The target is a GDSL-type esterase/lipase family protein from Peribacillus butanolivorans.

Target sequence: MDQLEGNQINTKLDKADTFIVYIGTNDLINSNGGNLKKISDQKINDGKREYIDHLHKILSTLLKKNKKANILVVGLYNPKKDDQRLEKHVHDYNQSVNEVVEEDKRMIFIPTNDLFENKKKKEYFSDKIHPNEKGYQLITNRF

Starting minibinder sequence: MLEVLAEFIRKDRNGEVRSETEVLPSSEVLAAVLVYADNFRDDDDDDDELEVHVRDRDGDGELVAVYILRSGDVILVFRR

Structure prediction before any mutation:
């Protein structure tokens, strides 16, 4: 459902001077059945269209409800950096995100995929997919 | 380093409100918000809302963020 149409959220959207949109990593994982053990190129490709449509709707809503704020759109990272197949999908998702972001000068793409190259996973992740506090600090330092 | 009092307020689908507070450096608030949002995965459902109020330890604060959570998806909303 469109969570941005809730009354509590609506009362704060027009007052913002910046939005940061952090969505997508779970969408990629969920398109593949909820894990990254067996990559299905077709399911991930199909899921990208749904994710991009969802992202585009969110961004359009924010642009309508607030006429001045910048919107930082946080890119996806690959939680399984040694998997070349997954790396290609993450790159492909990020290209599509960039295309959406380029539709309005208030929208700015924030890359994250390079942040975890050459990093020890135990130090920056709390599970196989999600960053811990140190990992999120790397991401949020780019904002 | 400026420390702030962050109050994390969440409402579940039944309208029940929980709040937690933490004193942390202002530079770490956004990372803490994202960690806190991930912890909603361990609750029953993704419909919860997270609202964060950030205040100086002396009571001078700023309103930060209305978050829309959807299986770990987060929108951060900032006001000066």
């Amino acid at each position: 459902m469109d969570q941005l149409e809730g009354n509590q959220i609506n009362t704060k959207l027009d007052k913002a001077d910046t939005f940061i949109v952090y969505i997508g990593t779970n969408d990629l994982i969920n398109s593949n059945g909820g894990n990254l053990k067996k990559i299905s190129d077709q399911k991930i490709n199909d899921g990208k269209r749904e994710y991009i449509d969802h992202l585009h709707k969110i961004l359009s809503t924010l642009l309508k409800k607030n006429k001045k704020a910048n919107i930082l759109v946080v890119g996806l990272y690959n939680p399984k950096k040694d998997d070349q197949r997954l790396e290609k999908h993450v790159h492909d998702y990020n290209q599509s995100v960039n295309e959406v972001v380029e539709e309005d000068k208030r929208m700015i793409f924030i890359p994250t995929n390079d942040l975890f190259e050459n990093k020890k996973k135990k130090e920056y992740f709390s599970d196989k997919i999600h960053p811990n506090e140190k990992g999120y600090q790397l991401i949020t330092n780019r904002f | 380093m400026l420390e702030v009092l962050a109050e994390f307020i969440r409402k579940d689908r039944n309208g029940e409100v929980r709040s937690e507070t933490e004193v942390l450096p202002s530079s770490e608030v956004l990372a803490a918000v994202l960690v806190y949002a991930d912890n909603f995965r361990d609750d029953d459902d993704d419909d919860d809302e997270l609202e964060v109020h950030v205040r100086d330890r002396d009571g001078d604060g700023e309103l930060v963020a209305v978050y829309i959570l959807r299986s770990g998806d987060v929108i951060l909303v900032f006001r000066r």

All structures and binding effects described here were predicted by computation, and none was measured.

The first candidate evaluated was F78->I, and it was predicted to bind the target more tightly than the starting design. Binder position 78 lay in strand 5, where both residues formed backbone hydrogen bonds with target D17 and T18 and rested against target T18 and I20. Binder R80 stopped packing against target D17, so the contacts offered no clear reason for the gain. Isoleucine, branched at its beta carbon, may simply have suited the paired strand better. The change was carried forward.

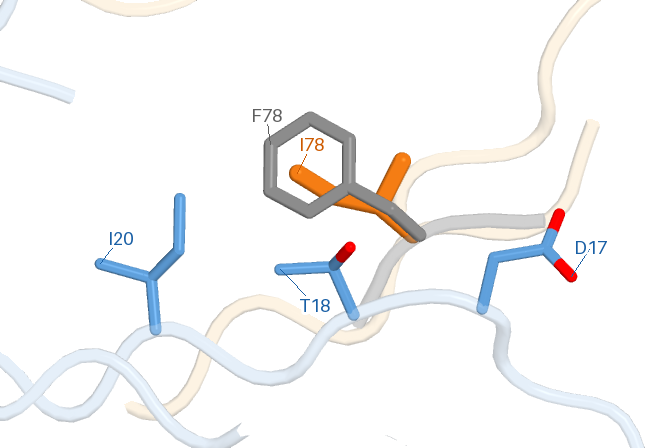
F78->I beside target D17, T18 and I20, with the old side chain in gray, the new one in orange and target residues in blue. In every panel, a dashed line is a polar contact in that particular model; the text counts only contacts that most of the models share.

Our calculations indicated that L30->M/V77->L was roughly neutral toward complex formation. In binder helix 1, methionine met the same target residues as leucine, T140 and F143. In strand 5, L77 kept the valine's contact with target F19 and also reached target I9, K12, L13 and A16. The wider contact brought the pair no net benefit, and the running best stayed as it was.

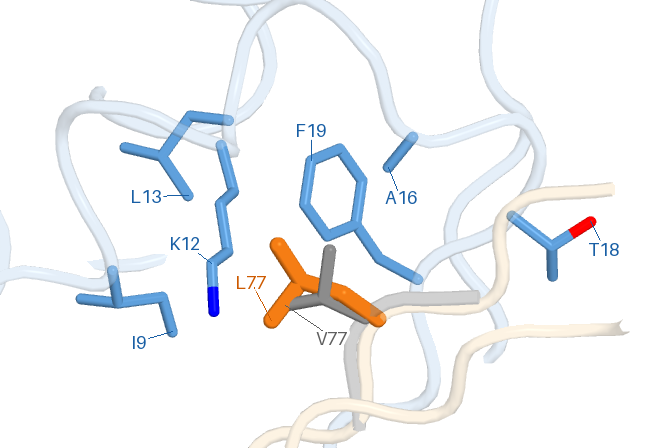
V77->L among target I9, K12, L13, A16, T18 and F19.

Modelling V35->L/I78->N suggested poorer binding. Binder position 35, in helix 1, still lay against target E133 and Y136. Asparagine at binder position 78 preserved the backbone hydrogen bonds but gave up the packing with target T18 and I20. Losing that nonpolar contact was a plausible cause, although neither change was tested alone. Both were dropped.

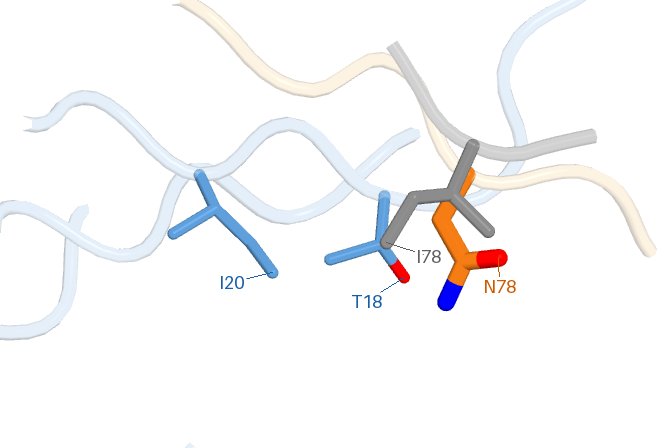
I78->N next to target T18 and I20.

Owing to S71->P, the modelled complex strengthened. In the binder loop leading into strand 5, serine had only grazed target D27 and H54, whereas the proline backbone formed a hydrogen bond to target N26. Its neighbors engaged too: binder L69 met target I23, binder R70 formed a salt bridge with target D27, and binder D73 hydrogen-bonded to target N26. Proline restricts backbone motion and may have held the loop in a suitable shape. It joined F78->I in the running best.

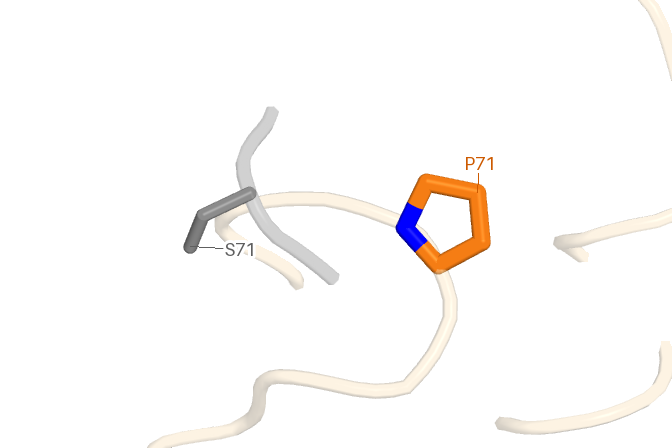
S71->P, with the old binder laid onto the new pose.

Introducing L76->A was predicted to lower binding sharply. At this strand 5 position, alanine retained both the backbone pairing and some side-chain contact with target I20, but a methyl group covers much less nonpolar surface than leucine, which probably mattered. Elsewhere, binder L34 gained contact with target Y22, while the salt bridge from binder R70 to target D27 was among the losses. L76 was kept.

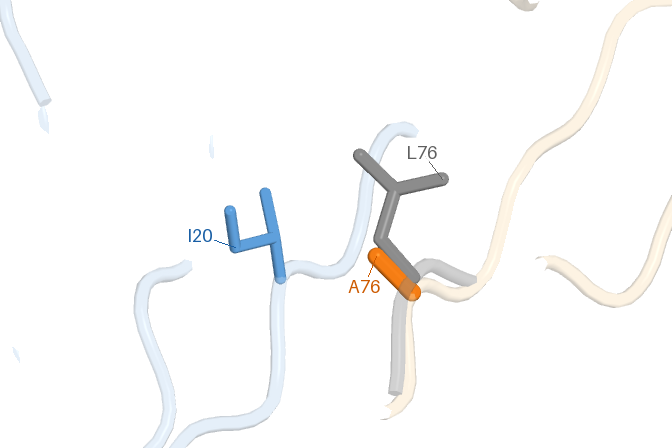
L76->A beside target I20.

The next candidate carried V74->I, and it was expected to bind about as tightly as the running best. This strand 5 residue kept its backbone hydrogen bonding with target Y22 but lost its packing there, and binder D73 lost its hydrogen bond to target N26. Exchanging one beta-branched side chain for another appeared tolerable, but it was not adopted.

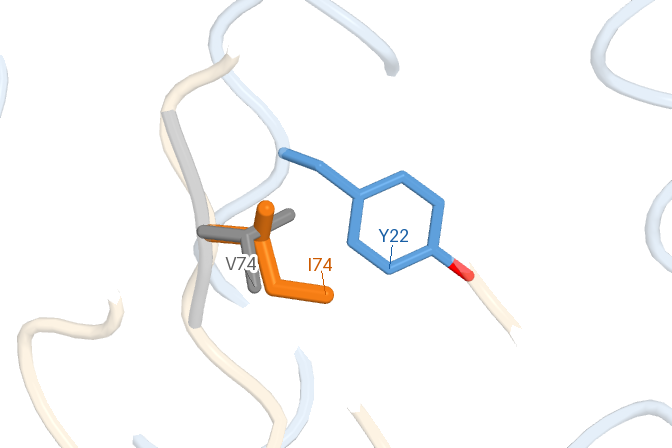
V74->I next to target Y22.

Our calculations indicated that I78->R strongly disfavored complex formation. Isoleucine had paired with the backbone of target D17 and T18 and lain against target T18 and I20. Arginine did neither, and only skimmed target K15, A16 and D17. A long, charged side chain probably fitted this partly nonpolar site poorly and loosened the end of strand 5. The candidate was discarded.

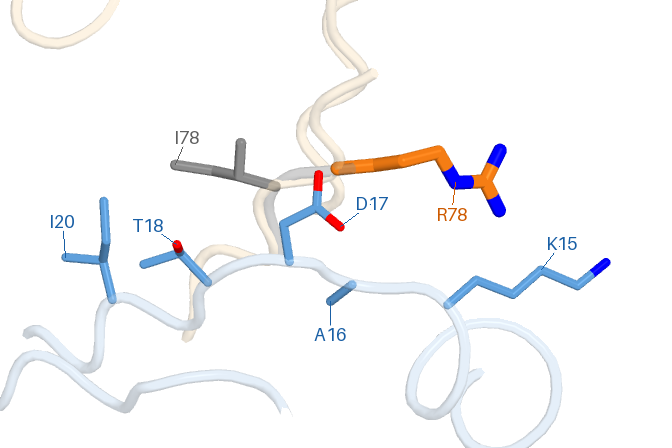
I78->R with target K15, A16, D17, T18 and I20.

Modelling I78->S suggested much poorer binding. Serine also lost the backbone pairing and the packing, leaving only faint contact with target A16 and T18. Since a small polar residue and a large charged one both fared badly, the position seemed to need nonpolar bulk. I78 stayed in the binder.

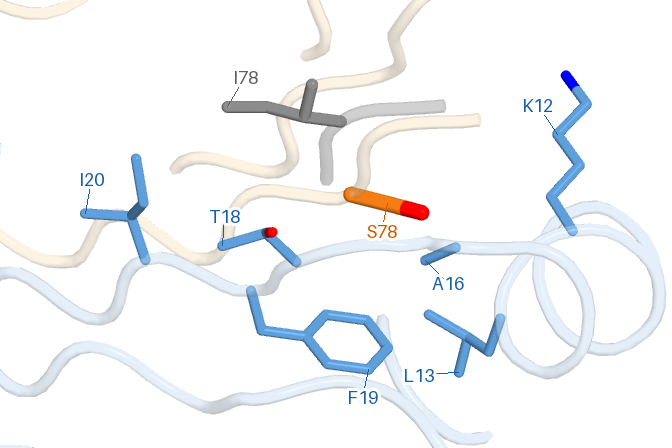
I78->S with target K12, L13, A16, T18, F19 and I20.

With E28->V, the computed complex weakened greatly. The glutamate, in binder helix 1, had sat near the like charge of target E133, so removing it might have seemed helpful. Valine, however, scarcely reached target E133 and Q137, and distant contacts changed, with binder L69 leaving target I23 and binder R70 leaving target D27. The local contacts did not explain so large a loss. E28 was retained.

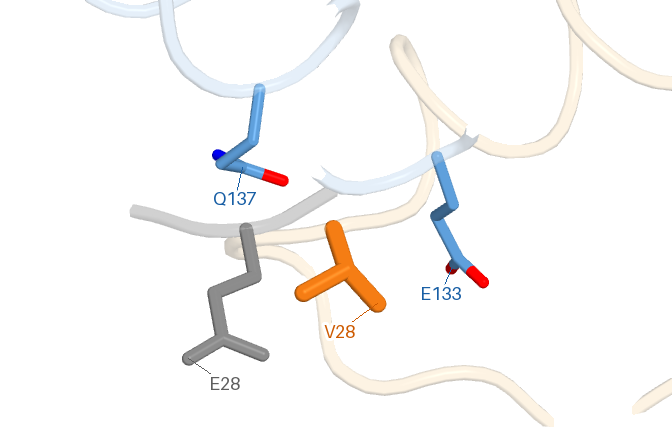
E28->V near target E133 and Q137.

Introducing L76->K was expected to lower binding severely. Leucine had met target I20 through both backbone and side chain, whereas the lysine variant could not be placed reliably on the target, so its contacts were unknown. The cost of burying a charge against a nonpolar residue was a reasonable inference. The change was rejected.

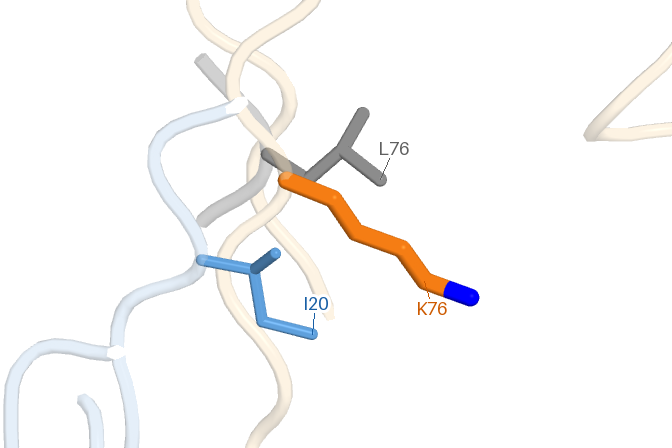
L76->K shown with target I20.

It was I75->L that was evaluated next, and its predicted binding was about equal to that of the running best. The strand 5 side chain moved from target L4 to target F19 and L62. Meanwhile target Y22 gained contact with binder L34 and lost its packing with binder V74. These nonpolar exchanges may have balanced out, and I75 remained.

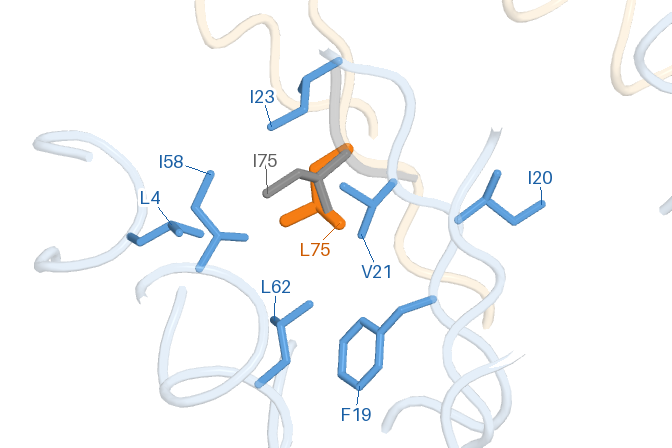
I75->L among target L4, F19, I23, I58 and L62.

Our calculations indicated that A65->Y/V74->L had little effect on complex formation. In binder strand 4, tyrosine lay against target K12, which alanine had hardly reached, but the salt bridge between that lysine and binder E51 disappeared. Binder L74 reproduced the valine's backbone pairing and packing with target Y22. One contact with the lysine may have replaced the other, and neither change was kept.

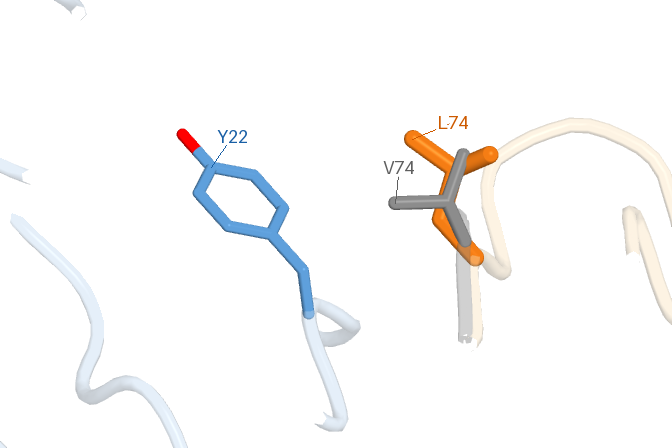
V74->L beside target Y22.

Modelling E49->W pointed to poorer binding. The glutamate in binder strand 3 had made only slight contact with target Q8. Tryptophan settled against target Q3, and the binder shifted on the target, gaining some contacts but losing others with target I9, I23 and D27. A bulky group at the edge may have drawn the binder into a less favorable position. The running best was unchanged.

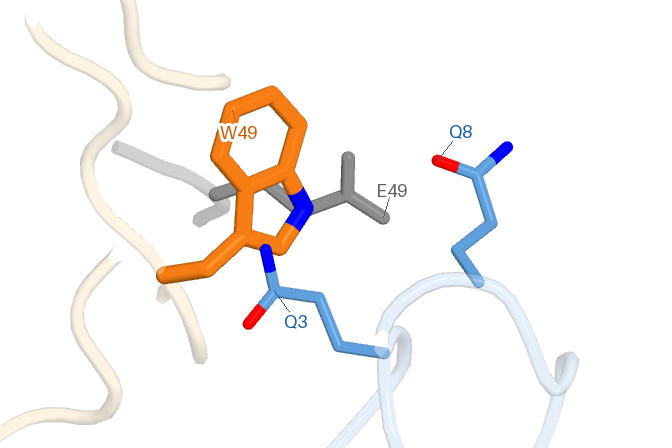
E49->W near target Q3 and Q8.

After L69->Q, the modelled complex stayed about as stable as before. This strand 4 residue traded its packing against target I23 for a backbone hydrogen bond to target Q3, and binder V74 lost its side-chain contact with target Y22. The leucine's nonpolar contact therefore seemed replaceable. The change was not carried forward.

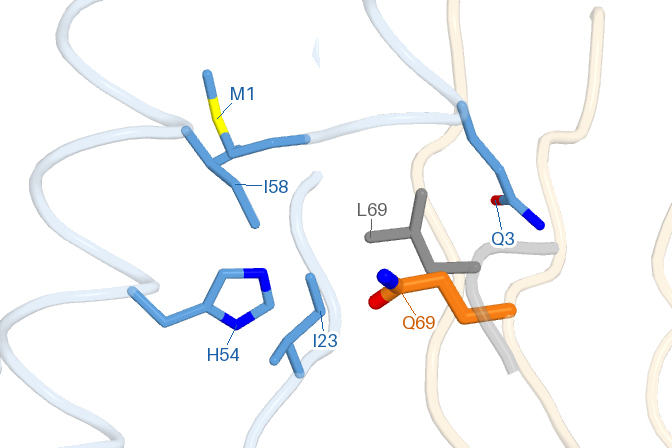
L69->Q with target M1, Q3, I23, H54 and I58.

Introducing V74->A was predicted to lower binding. Alanine kept the backbone pairing with target Y22 but lost the packing, and binder E51 lost its salt bridge to target K12. The missing packing was not a sufficient explanation, because isoleucine had lost it without penalty. Valine, isoleucine and leucine are all larger, more hydrophobic and more at home in a strand than alanine, which may have been the difference. V74 was kept.

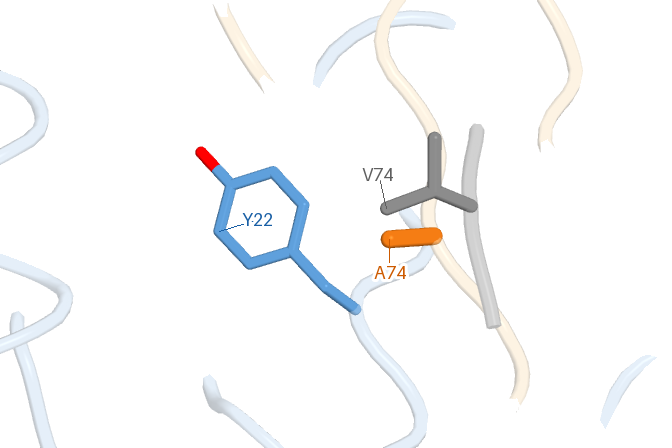
V74->A next to target Y22.

The candidate bearing L34->E was computed to be a far looser binder than the running best. Leucine in binder helix 1 had rested against target Y136. Glutamate kept that contact and even added a hydrogen bond, but the binder moved, and its S27 and A31 lost contacts with target Q137 while its V35 left target E133. One hydrogen bond probably could not repay the cost of placing a charge on this largely nonpolar helix face. The change was dropped.

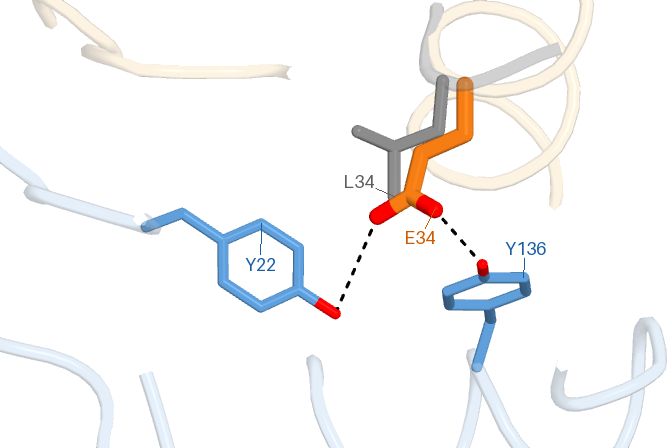
L34->E with target Y22 and Y136, the old binder laid onto the new pose.

Our calculations indicated that Y67->F/R79->E strongly disfavored complex formation. In strand 4, tyrosine had leaned on target I9, whereas phenylalanine found no lasting partner. In strand 5, arginine had lain along target K15, whereas glutamate only brushed target K12 and D17. Reversing the charge near that aspartate may have hurt, but the effects of the two changes could not be separated. Neither was retained.

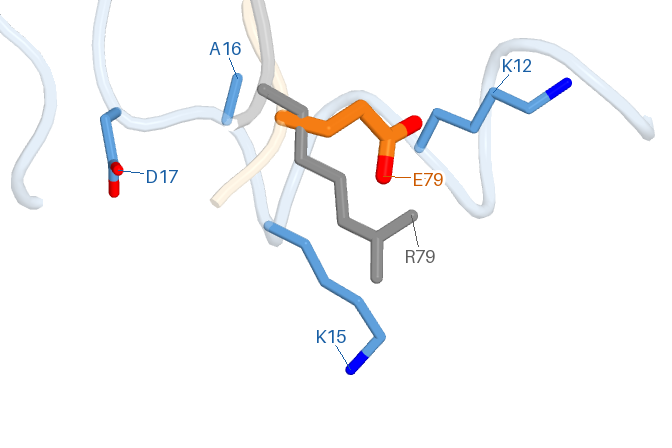
R79->E near target K12, K15, A16 and D17.

Modelling L69->F/R70->N suggested better binding. Neither new side chain explained this directly: binder F69 in strand 4 gave up target I23 and only grazed target K12, while binder N70 in the loop lost the arginine's contact with target N26 and its salt bridge to target D27. Around them, binder G72 replaced P71 in making a backbone hydrogen bond to target N26, binder Y67 moved from target I9 to K12, and binder L34 gained target Y22. The benefit may have come from this rearrangement, and could not be assigned to either change alone. Both entered the running best.

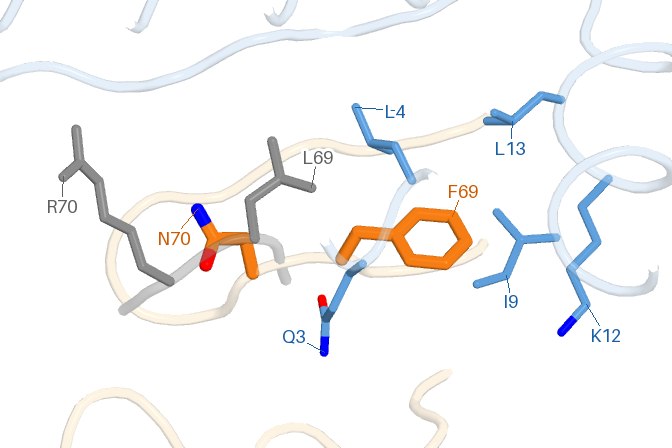
L69->F/R70->N with target Q3, L4, I9, K12 and L13, the old binder laid onto the new pose.

Owing to I75->L, now made in the updated running best, the predicted complex weakened. Leucine again reached target F19 and L62, but this time the isoleucine it replaced had been lying against target I23 and I58. Binder G72 also lost its hydrogen bond to target N26, and binder R41 its salt bridge to target D127. A previously neutral change had become costly, perhaps because isoleucine now had a better site to lose. I75 was kept.

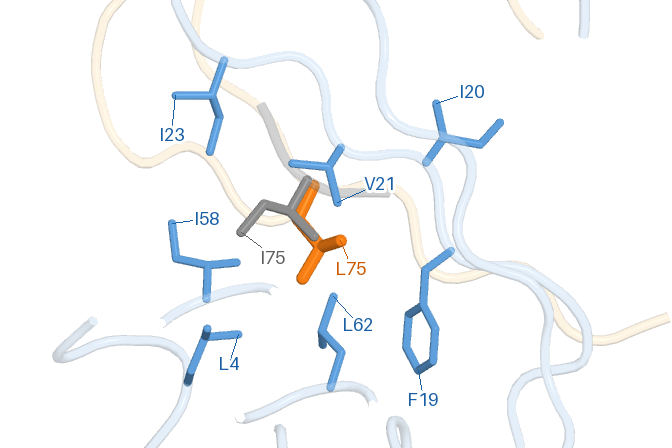
I75->L shown with target L4, F19, I23, I58 and L62.

The best design overall combined L69->F/R70->N/S71->P/F78->I. It was predicted to bind far better than the starting design, and its interface was modelled with confidence.

Final sequence: MLEVLAEFIRKDRNGEVRSETEVLPSSEVLAAVLVYADNFRDDDDDDDELEVHVRDRDGDGELVAVYIFNPGDVILVIRR

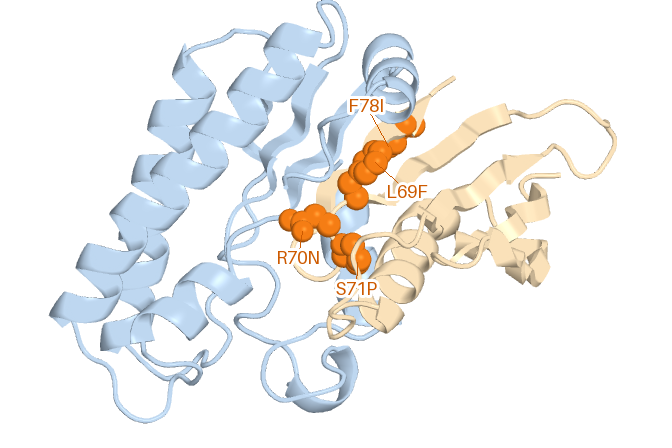
The whole final complex, with the target in pale blue, the binder in pale orange and the side chains that differ from the start as orange spheres.

The predictions favored a binder whose strand 5 paired with the target backbone, joining binder position 74 to target Y22, 76 to target I20, and 78 to target D17 and T18. These positions did best with substantial aliphatic side chains: valine, isoleucine or leucine at 74, leucine at 76 and isoleucine at 78. Between them, binder I75 was preferred to leucine once it lay against target I23 and I58. In the preceding stretch, the models favored proline at binder position 71 and the pair F69 and N70, with the loop hydrogen-bonded to target N26.

Binder helix 1 supplied the other main surface. Its nonpolar L30, A31, L34 and V35 covered the patch around target Y22, Y136, Q137 and T140, flanked by a hydrogen bond from binder D38 to target Y136 and a salt bridge from binder R41 to target D127.

On the binder, the predictions argued against alanine at 74 or 76, a charge like glutamate at 34 or lysine at 76, and polar or charged residues at 78. They also disfavored valine at 28, tryptophan at 49 and the combination Y67->F/R79->E. Extra contacts alone did not reliably improve predicted binding, which was best when the paired strand and the nonpolar helix face both stayed seated on the target.